# Nanobody substitutions against ribosomal protein bS6

The target was small ribosomal subunit protein bS6, from Bacteria candidate phyla.

Target sequence: MSYELMLILKPLLPEDLKSKVLKKIENHLKNSKGKIDSQDVWGKRHLAYPIKKHDEGYYVVYQISIPSESATGFQHELKLMGDVLRYVLIRDENNKGINVGEHKQEKSRRL

Starting nanobody, numbered sequentially rather than by an antibody scheme: EVKLVESGGGLVQPGGSLRLSCAASGSISSFTSIGWYRQTPGKQRDLVADIYGEGMLSYGDSVKGRFTISRDNTKNTVYLQMNSLKPEDTAVYYCYGRKGLRNKYWGQGTQVTVSS

Structure prediction before any mutation:
């Protein structure tokens, strides 16, 4: 199943910590039997309203493939990562993006 | 197929305001991303403002605090309110949308000129 994963990380992470965070996310994906199809670094953007008191976020967008039954566990791992301010997971369904999960004030209910 | 049509561009004095509209021929609530980019001659298109997913807003560095993006799903229209305009905001403004993961749409562009 193909998805778009948008990540918003804390904006002022040093490069080595940022790489470590992204590597950890990629490892969680592999452990969920997924793979990365592409990565697009959008970089720092200003947020219209703060997320966890940050006015900016560092955006990274992945196109990923993951078994649908594994998506809940993967999202659970993302929710535990403190340097991830927000994520949005959107499933491709006949060229329509369907939001299947995001990091708000929700527990692991996505799937 | 979705078509995006910009309107509202024009000539305005520095410090002035302008509101751009982007009318879509189909529902915009299903867009993964919809927003505005701008381009000056000889340069690449730069992000101005974006609405992602269910309504996450973001802005380029040079326009934050002066520009506001919004949408009206019942009118299938996206707006860009531009305040405190500066000469460096002079550009062609493009409406951009992405429906699903890979279907990308660009409008024809509308010229904004900030000059005394």
């Amino acid at each position: 199943m193909s998805y778009e994963l948008m990540l918003i990380l804390k904006p002022l992470l040093p490069e080595d910590l940022k790489s470590k965070v992204l590597k950890k996310i990629e490892n969680h994906l592999k452990n969920s039997k997924g793979k990365i199809d592409s990565q697009d670094v959008w970089g720092k953007r200003h947020l219209a309203y703060p997320i966890k008191k940050h006015d900016e976020g560092y955006y990274v967008v992945y196109q990923i493939s993951i078994p649908s039954e594994s998506a809940t566990g993967f999202q659970h791992e993302l929710k535990l990562m403190g340097d991830v301010l927000r994520y949005v997971l959107i499933r491709d369904e006949n060229n329509k993006g369907i939001n299947v999960g995001e990091h708000k004030q929700e527990k692991s209910r996505r799937l | 197929e979705v078509k995006l049509v910009e309107s509202g561009g024009g000539l305005v004095q520095p410090g002035g305001s302008l509101r751009l509209s982007c009318a879509a021929s189909g529902s915009i609530s299903s867009f993964t991303s919809i927003g505005w980019y701008r381009q000056t001659p000889g340069k690449q298109r730069d992000l101005v403002a974006d609405i992602y997913g269910e309504g996450m807003l973001s802005y380029g560095d040079s326009v934050k605090g002066r520009f506001t993006i919004s949408r009206d799903n019942t009118k299938n229209t996206v707006y860009l309110q531009m305040n405190s305009l500066k000469p460096e905001d002079t550009a062609v403004y493009y409406c951009y949308g992405r429906k699903g993961l890979r279907n990308k749409y660009w409008g024809q562009g509308t010229q904004v000129t900030v000059s005394s």

All structures and binding effects here were computed, and only experiments could confirm them.

## Round 1: p.Leu57Asp

With p.Leu57Asp in CDR2, predicted binding was unchanged, and the starting design remained the template. Both residues rested against target Ala48 and shared a backbone-to-backbone hydrogen bond with it, a bond that needs no particular side chain.

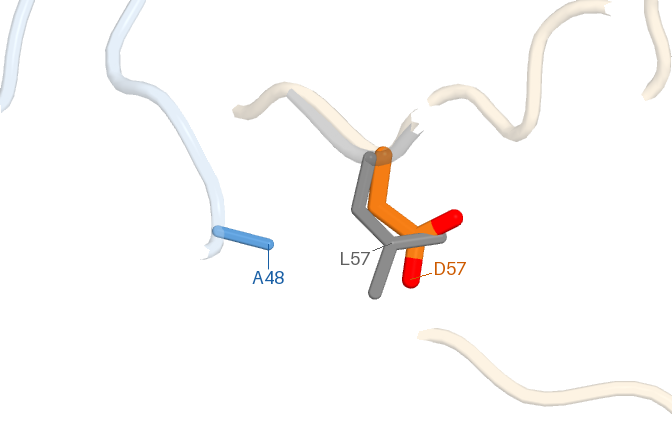
Binder p.Leu57Asp beside target Ala48, with the old side chain gray, the new one orange and target residues blue. Throughout, dashed lines are the polar contacts of just the one model drawn; only those that persist from model to model count as bonds in the text.

## Round 2: p.Leu57Ile

The substitution p.Leu57Ile improved predicted binding and entered the template. Its contacts with target Ala48 matched leucine's, so they did not explain the gain. Possibly the β-branched isoleucine favored the extended backbone that this pairing uses.

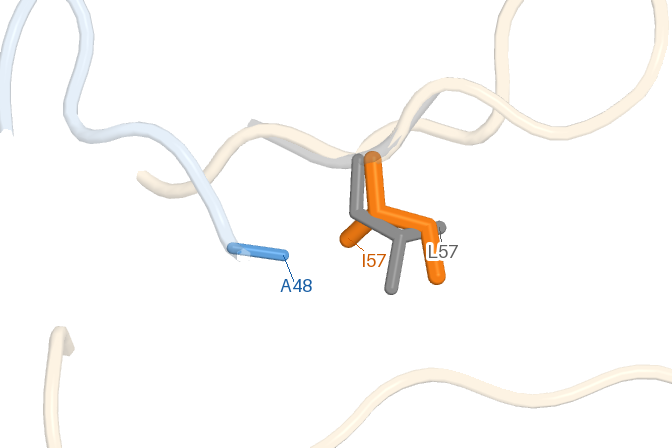
Binder p.Leu57Ile beside target Ala48.

## Round 3: p.Ser58Ala, p.Arg98Tyr and p.Asn103Lys

Together, p.Ser58Ala in CDR2 and p.Arg98Tyr and p.Asn103Lys in CDR3 reduced predicted binding and were dropped. Alanine lost serine's hydrogen bond to target Arg45, and tyrosine replaced a salt bridge to target Glu4 with a hydrogen bond. Lysine, like asparagine, hydrogen-bonded to target Asn95, now through that residue's backbone. Weaker polar pairing was a plausible cause, but no substitution could be singled out.

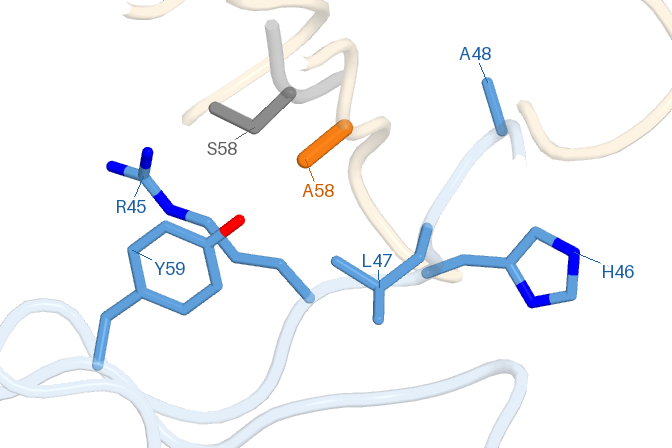
Binder p.Ser58Ala with target Arg45, His46 and Tyr59.

## Round 4: p.Leu101Met

Predicted binding held steady with p.Leu101Met in CDR3, so the template kept leucine. Methionine exchanged contact with target Glu4 and Asp92 for contact with Gln63, suggesting that leucine's packing was dispensable.

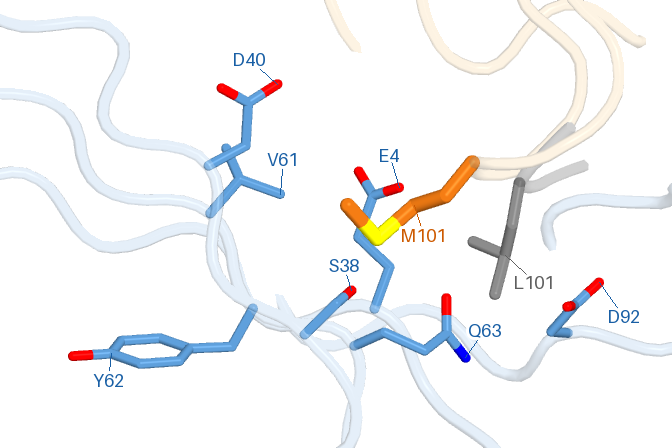
Binder p.Leu101Met with target Glu4, Gln63 and Asp92.

## Round 5: p.Tyr59Asn, p.Arg98Asp and p.Lys99Asn

Combining p.Tyr59Asn, p.Arg98Asp and p.Lys99Asn greatly reduced predicted binding, and none was kept. In the template, binder Tyr59 in CDR2 paired its backbone with target His46, Arg98 bridged to target Glu4, and Lys99 grazed target Asn95. The variant could not be placed reliably, leaving its contacts unknown. Repulsion between the new aspartate and Glu4 was one possible contributor.

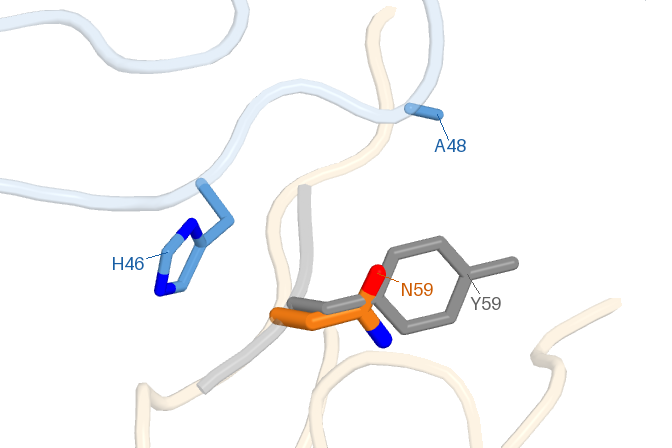
Binder p.Tyr59Asn with target His46 and Ala48.

## Round 6: p.Lys99Tyr

In CDR3, p.Lys99Tyr left predicted binding unchanged and was not adopted. The ring lay more fully against target Asn95 than lysine had. However, binder Asn103 lost its hydrogen bond to that residue and binder Leu101 came off target Glu4, perhaps cancelling any benefit.

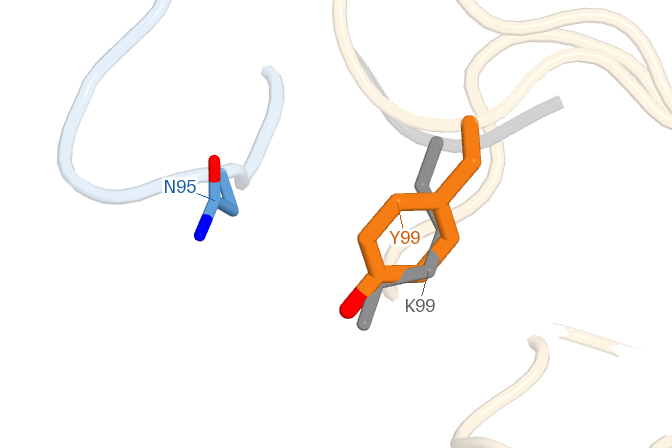
Binder p.Lys99Tyr beside target Asn95.

## Round 7: p.Leu101Phe

The substitution p.Leu101Phe made no appreciable difference to predicted binding, and the template stood. Phenylalanine kept leucine's contacts with target Glu4 and Asp92 and added Ser2, Tyr3 and Gln63. Covering more of this largely polar surface from position 101 apparently brought no net benefit.

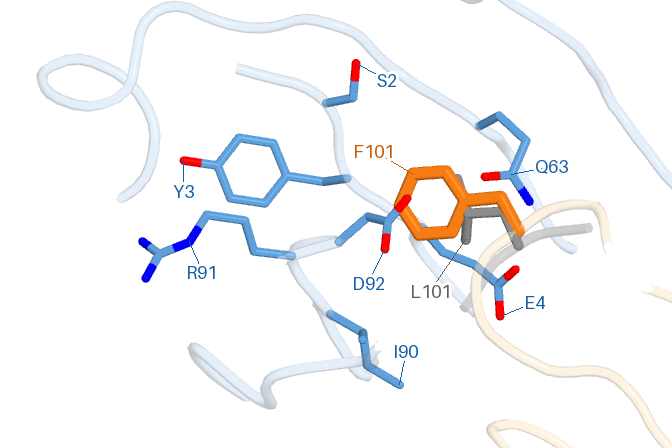
Binder p.Leu101Phe with target Ser2, Tyr3, Glu4, Gln63 and Asp92.

## Round 8: p.Leu101Gly

Predicted binding improved with p.Leu101Gly, which joined Ile57 in the template. Glycine gave up packing against target Glu4 and Asp92 and only brushed Glu4 and Gln63, so contacts alone did not account for the result. The loop may have benefited from backbone freedom, or from no longer holding a greasy group against acidic residues.

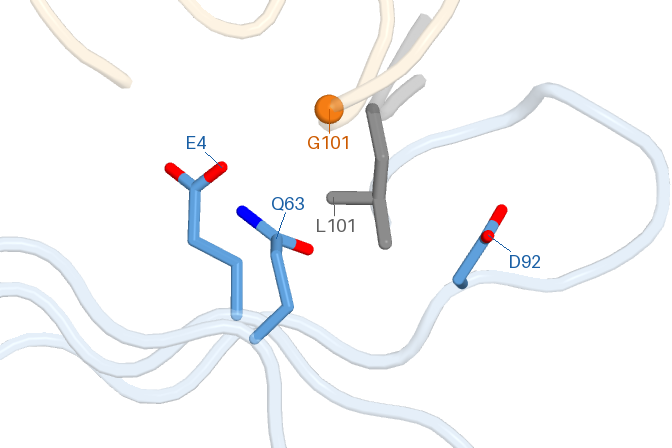
Binder p.Leu101Gly with target Glu4, Gln63 and Asp92.

## Round 9: p.Ser33Ala

In CDR1, p.Ser33Ala reduced predicted binding and was discarded. Neither residue touched the target consistently, and binder Thr32 even gained contact with target Ile90. The interface offered no explanation, though the hydroxyl may have supported the nanobody's own loop structure.

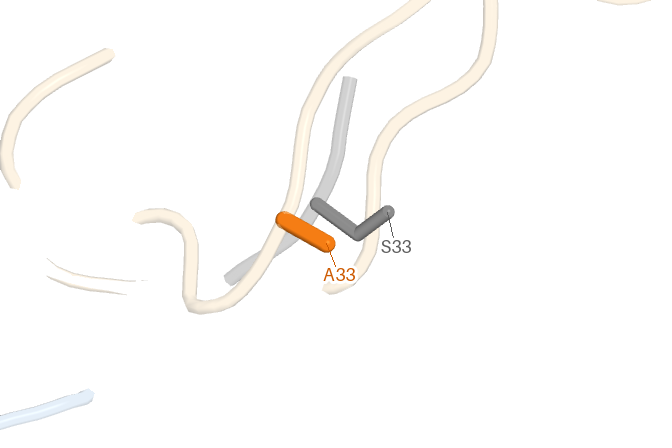
Binder p.Ser33Ala, with no target residue near enough to draw.

## Round 10: p.Tyr52Leu

With p.Tyr52Leu in CDR2, predicted binding was sharply reduced, so tyrosine stayed. It had hydrogen-bonded to target Glu4 while nestling among Met6, Trp42, Val88 and Ile90 on the target's strands. Leucine reached only Met6. The site seemed to suit a broad ring with a polar tip, serving both the hydrophobic patch and the adjacent acid.

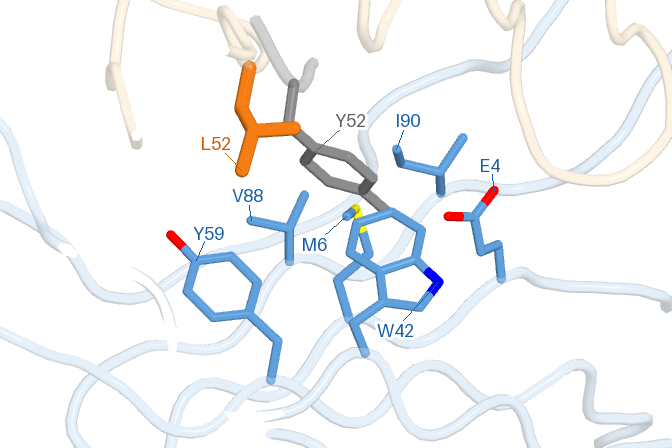
Binder p.Tyr52Leu with target Glu4, Met6, Trp42, Val88 and Ile90.

## Round 11: p.Arg98Ile

The substitution p.Arg98Ile greatly reduced predicted binding and was rejected. Arginine had formed a salt bridge with target Glu4 and leaned on Trp42. Short, uncharged isoleucine lost the bridge and scarcely reached Trp42. A new salt bridge between binder Lys104 and target Asp40 evidently did not compensate.

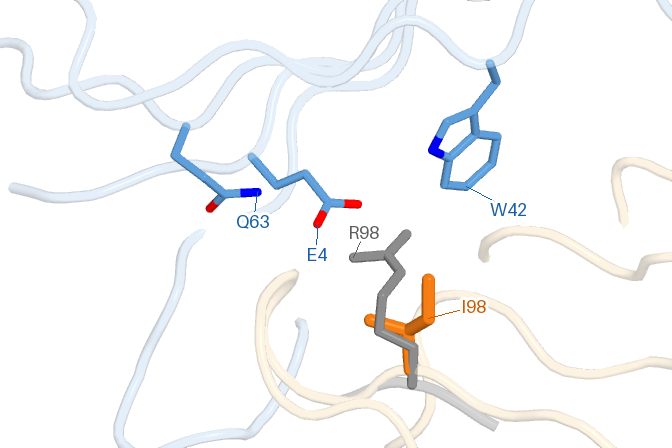
Binder p.Arg98Ile with target Glu4, Trp42 and Gln63.

## Round 12: p.Gly100Phe, p.Arg102Asn and p.Lys104Tyr

The CDR3 set p.Gly100Phe, p.Arg102Asn and p.Lys104Tyr improved predicted binding, and all three entered the template. Where glycine had only skimmed target Glu4, phenylalanine spread across Ser2, Tyr3, Glu4, Ile90, Arg91 and Asp92. Binder Asn102 and Tyr104 lightly touched target Asp40 and Trp42, respectively, replacing residues without stable contacts. The ring's packing was the most visible change, but its contribution was not isolated.

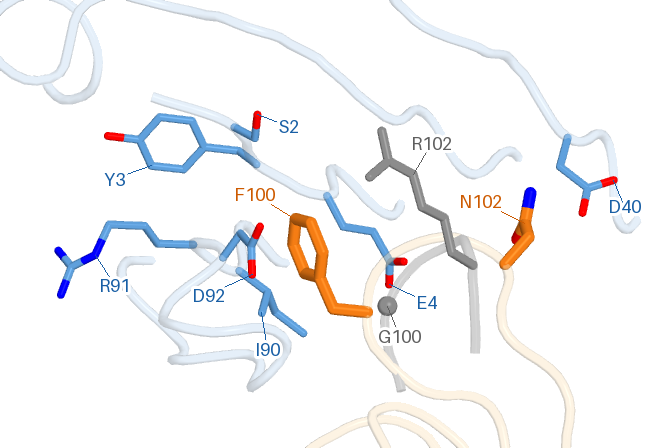
Binder p.Gly100Phe and p.Arg102Asn with target Tyr3, Glu4, Asp40, Ile90 and Asp92.

## Round 13: p.Ser58Ile

Predicted binding was strongly reduced by p.Ser58Ile, and the template retained serine. Isoleucine added packing against target Met6, Trp42 and Tyr59 but lost the hydrogen bond to target Arg45. Binder Asp50 also lost its salt bridge to Arg45, while binder Tyr52 and Arg98 came away from Trp42. The extra bulk probably disrupted this polar network and displaced its neighbors.

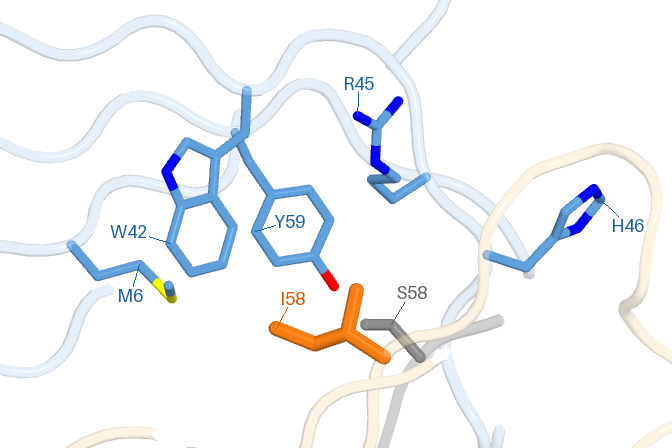
Binder p.Ser58Ile with target Met6, Trp42, Arg45 and Tyr59.

## Round 14: p.Arg98Tyr

On its own, p.Arg98Tyr greatly reduced predicted binding and was not kept. Tyrosine still met target Trp42 and hydrogen-bonded to Glu4 and Gln63, while binder Asn102 and Tyr104 gained hydrogen bonds too. These neutral interactions apparently could not replace arginine's charge pairing with Glu4.

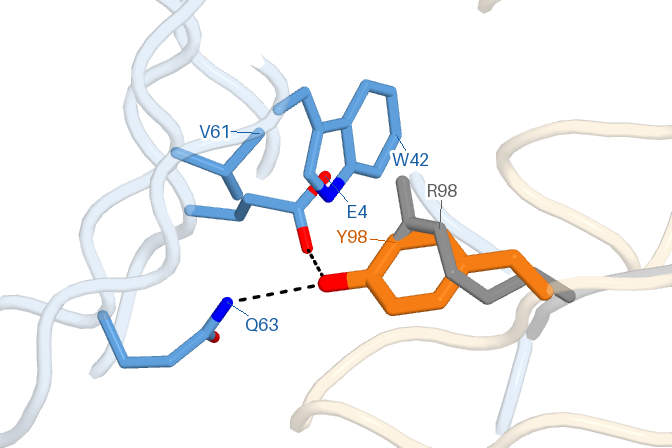
Binder p.Arg98Tyr with target Glu4, Trp42 and Gln63.

## Round 15: p.Ser33Ala, p.Met56Ile and p.Arg98Tyr

With p.Ser33Ala, p.Met56Ile and p.Arg98Tyr combined, predicted binding was reduced and the template stayed as it was. Alanine, like serine, only grazed target Trp42. Isoleucine in CDR2 kept methionine's contact with target Arg86 but lost Met6, and tyrosine again removed the salt bridge to target Glu4. The reduction was milder than with p.Arg98Tyr alone, for reasons the contacts left unclear.

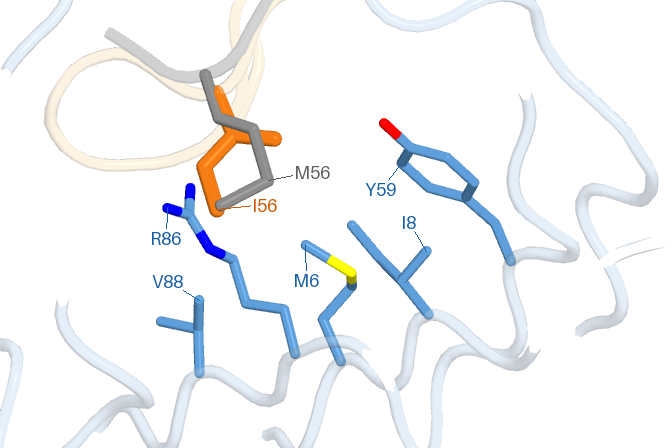
Binder p.Met56Ile with target Met6, Ile8 and Arg86.

## Round 16: p.Asn102Gly

Predicted binding was unchanged by p.Asn102Gly, so the template kept asparagine. A glancing contact with target Asp40 gave way to an equally faint one with Gln63, suggesting that this side chain contributed little.

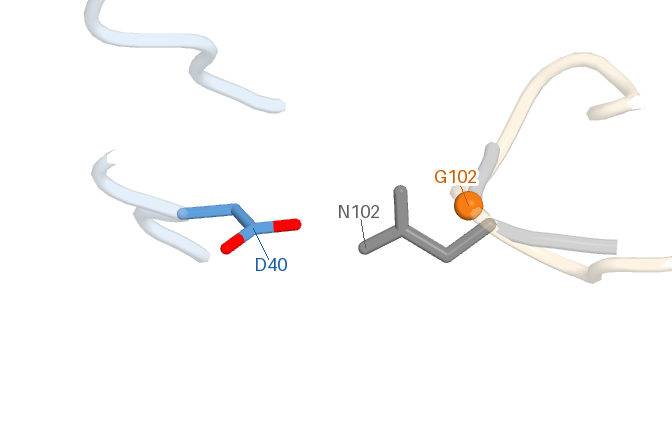
Binder p.Asn102Gly beside target Asp40.

## Round 17: p.Tyr52Asp

The substitution p.Tyr52Asp severely reduced predicted binding and was dropped. No dependable model of the complex emerged. Aspartate presumably left the hydrophobic patch around target Met6 uncovered and brought a negative charge toward target Glu4, tyrosine's hydrogen-bond partner.

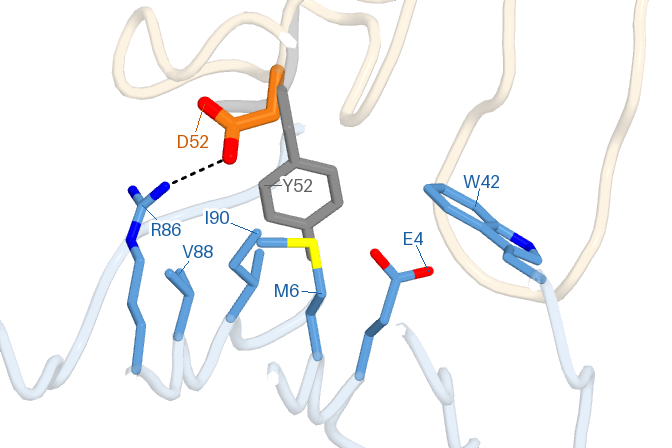
Binder p.Tyr52Asp with target Glu4, Met6, Trp42, Val88 and Ile90.

## The final design

The best design was the template from round 12, carrying p.Leu57Ile, p.Gly100Phe, p.Leu101Gly, p.Arg102Asn and p.Lys104Tyr. Its predicted binding was greatly improved over the start, and its interface was modelled with confidence.

Final sequence: EVKLVESGGGLVQPGGSLRLSCAASGSISSFTSIGWYRQTPGKQRDLVADIYGEGMISYGDSVKGRFTISRDNTKNTVYLQMNSLKPEDTAVYYCYGRKFGNNYYWGQGTQVTVSS

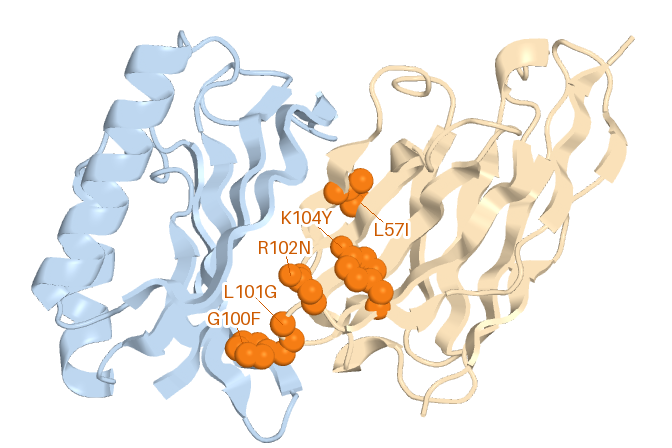
The final complex, with the target pale blue, the binder pale orange and side chains that differ from the start as orange spheres.

## What this target wants from a binder

The predictions favored a binder that paired with target Glu4 and Arg45 while covering the hydrophobic strand surface nearby. Binder Tyr52 supplied a ring for that surface and a hydrogen bond to Glu4, and binder Arg98 supplied a long, positive partner for the same acid. At Arg45, the favored partners were the binder's acidic Asp50 and small, polar Ser58. Binder Ile57 and Tyr59 added backbone pairing with target Ala48 and His46.

In CDR3, the predictions preferred glycine at 101 to larger hydrophobic residues, and favored aromatic Phe100, tested only alongside Asn102 and Tyr104. They disfavored removing the ring at binder position 52, the charge at 98 or the hydroxyl at 33, and adding hydrophobic bulk at 58. Extra contacts elsewhere did not restore predicted binding once a salt bridge to target Glu4 or Arg45 was lost.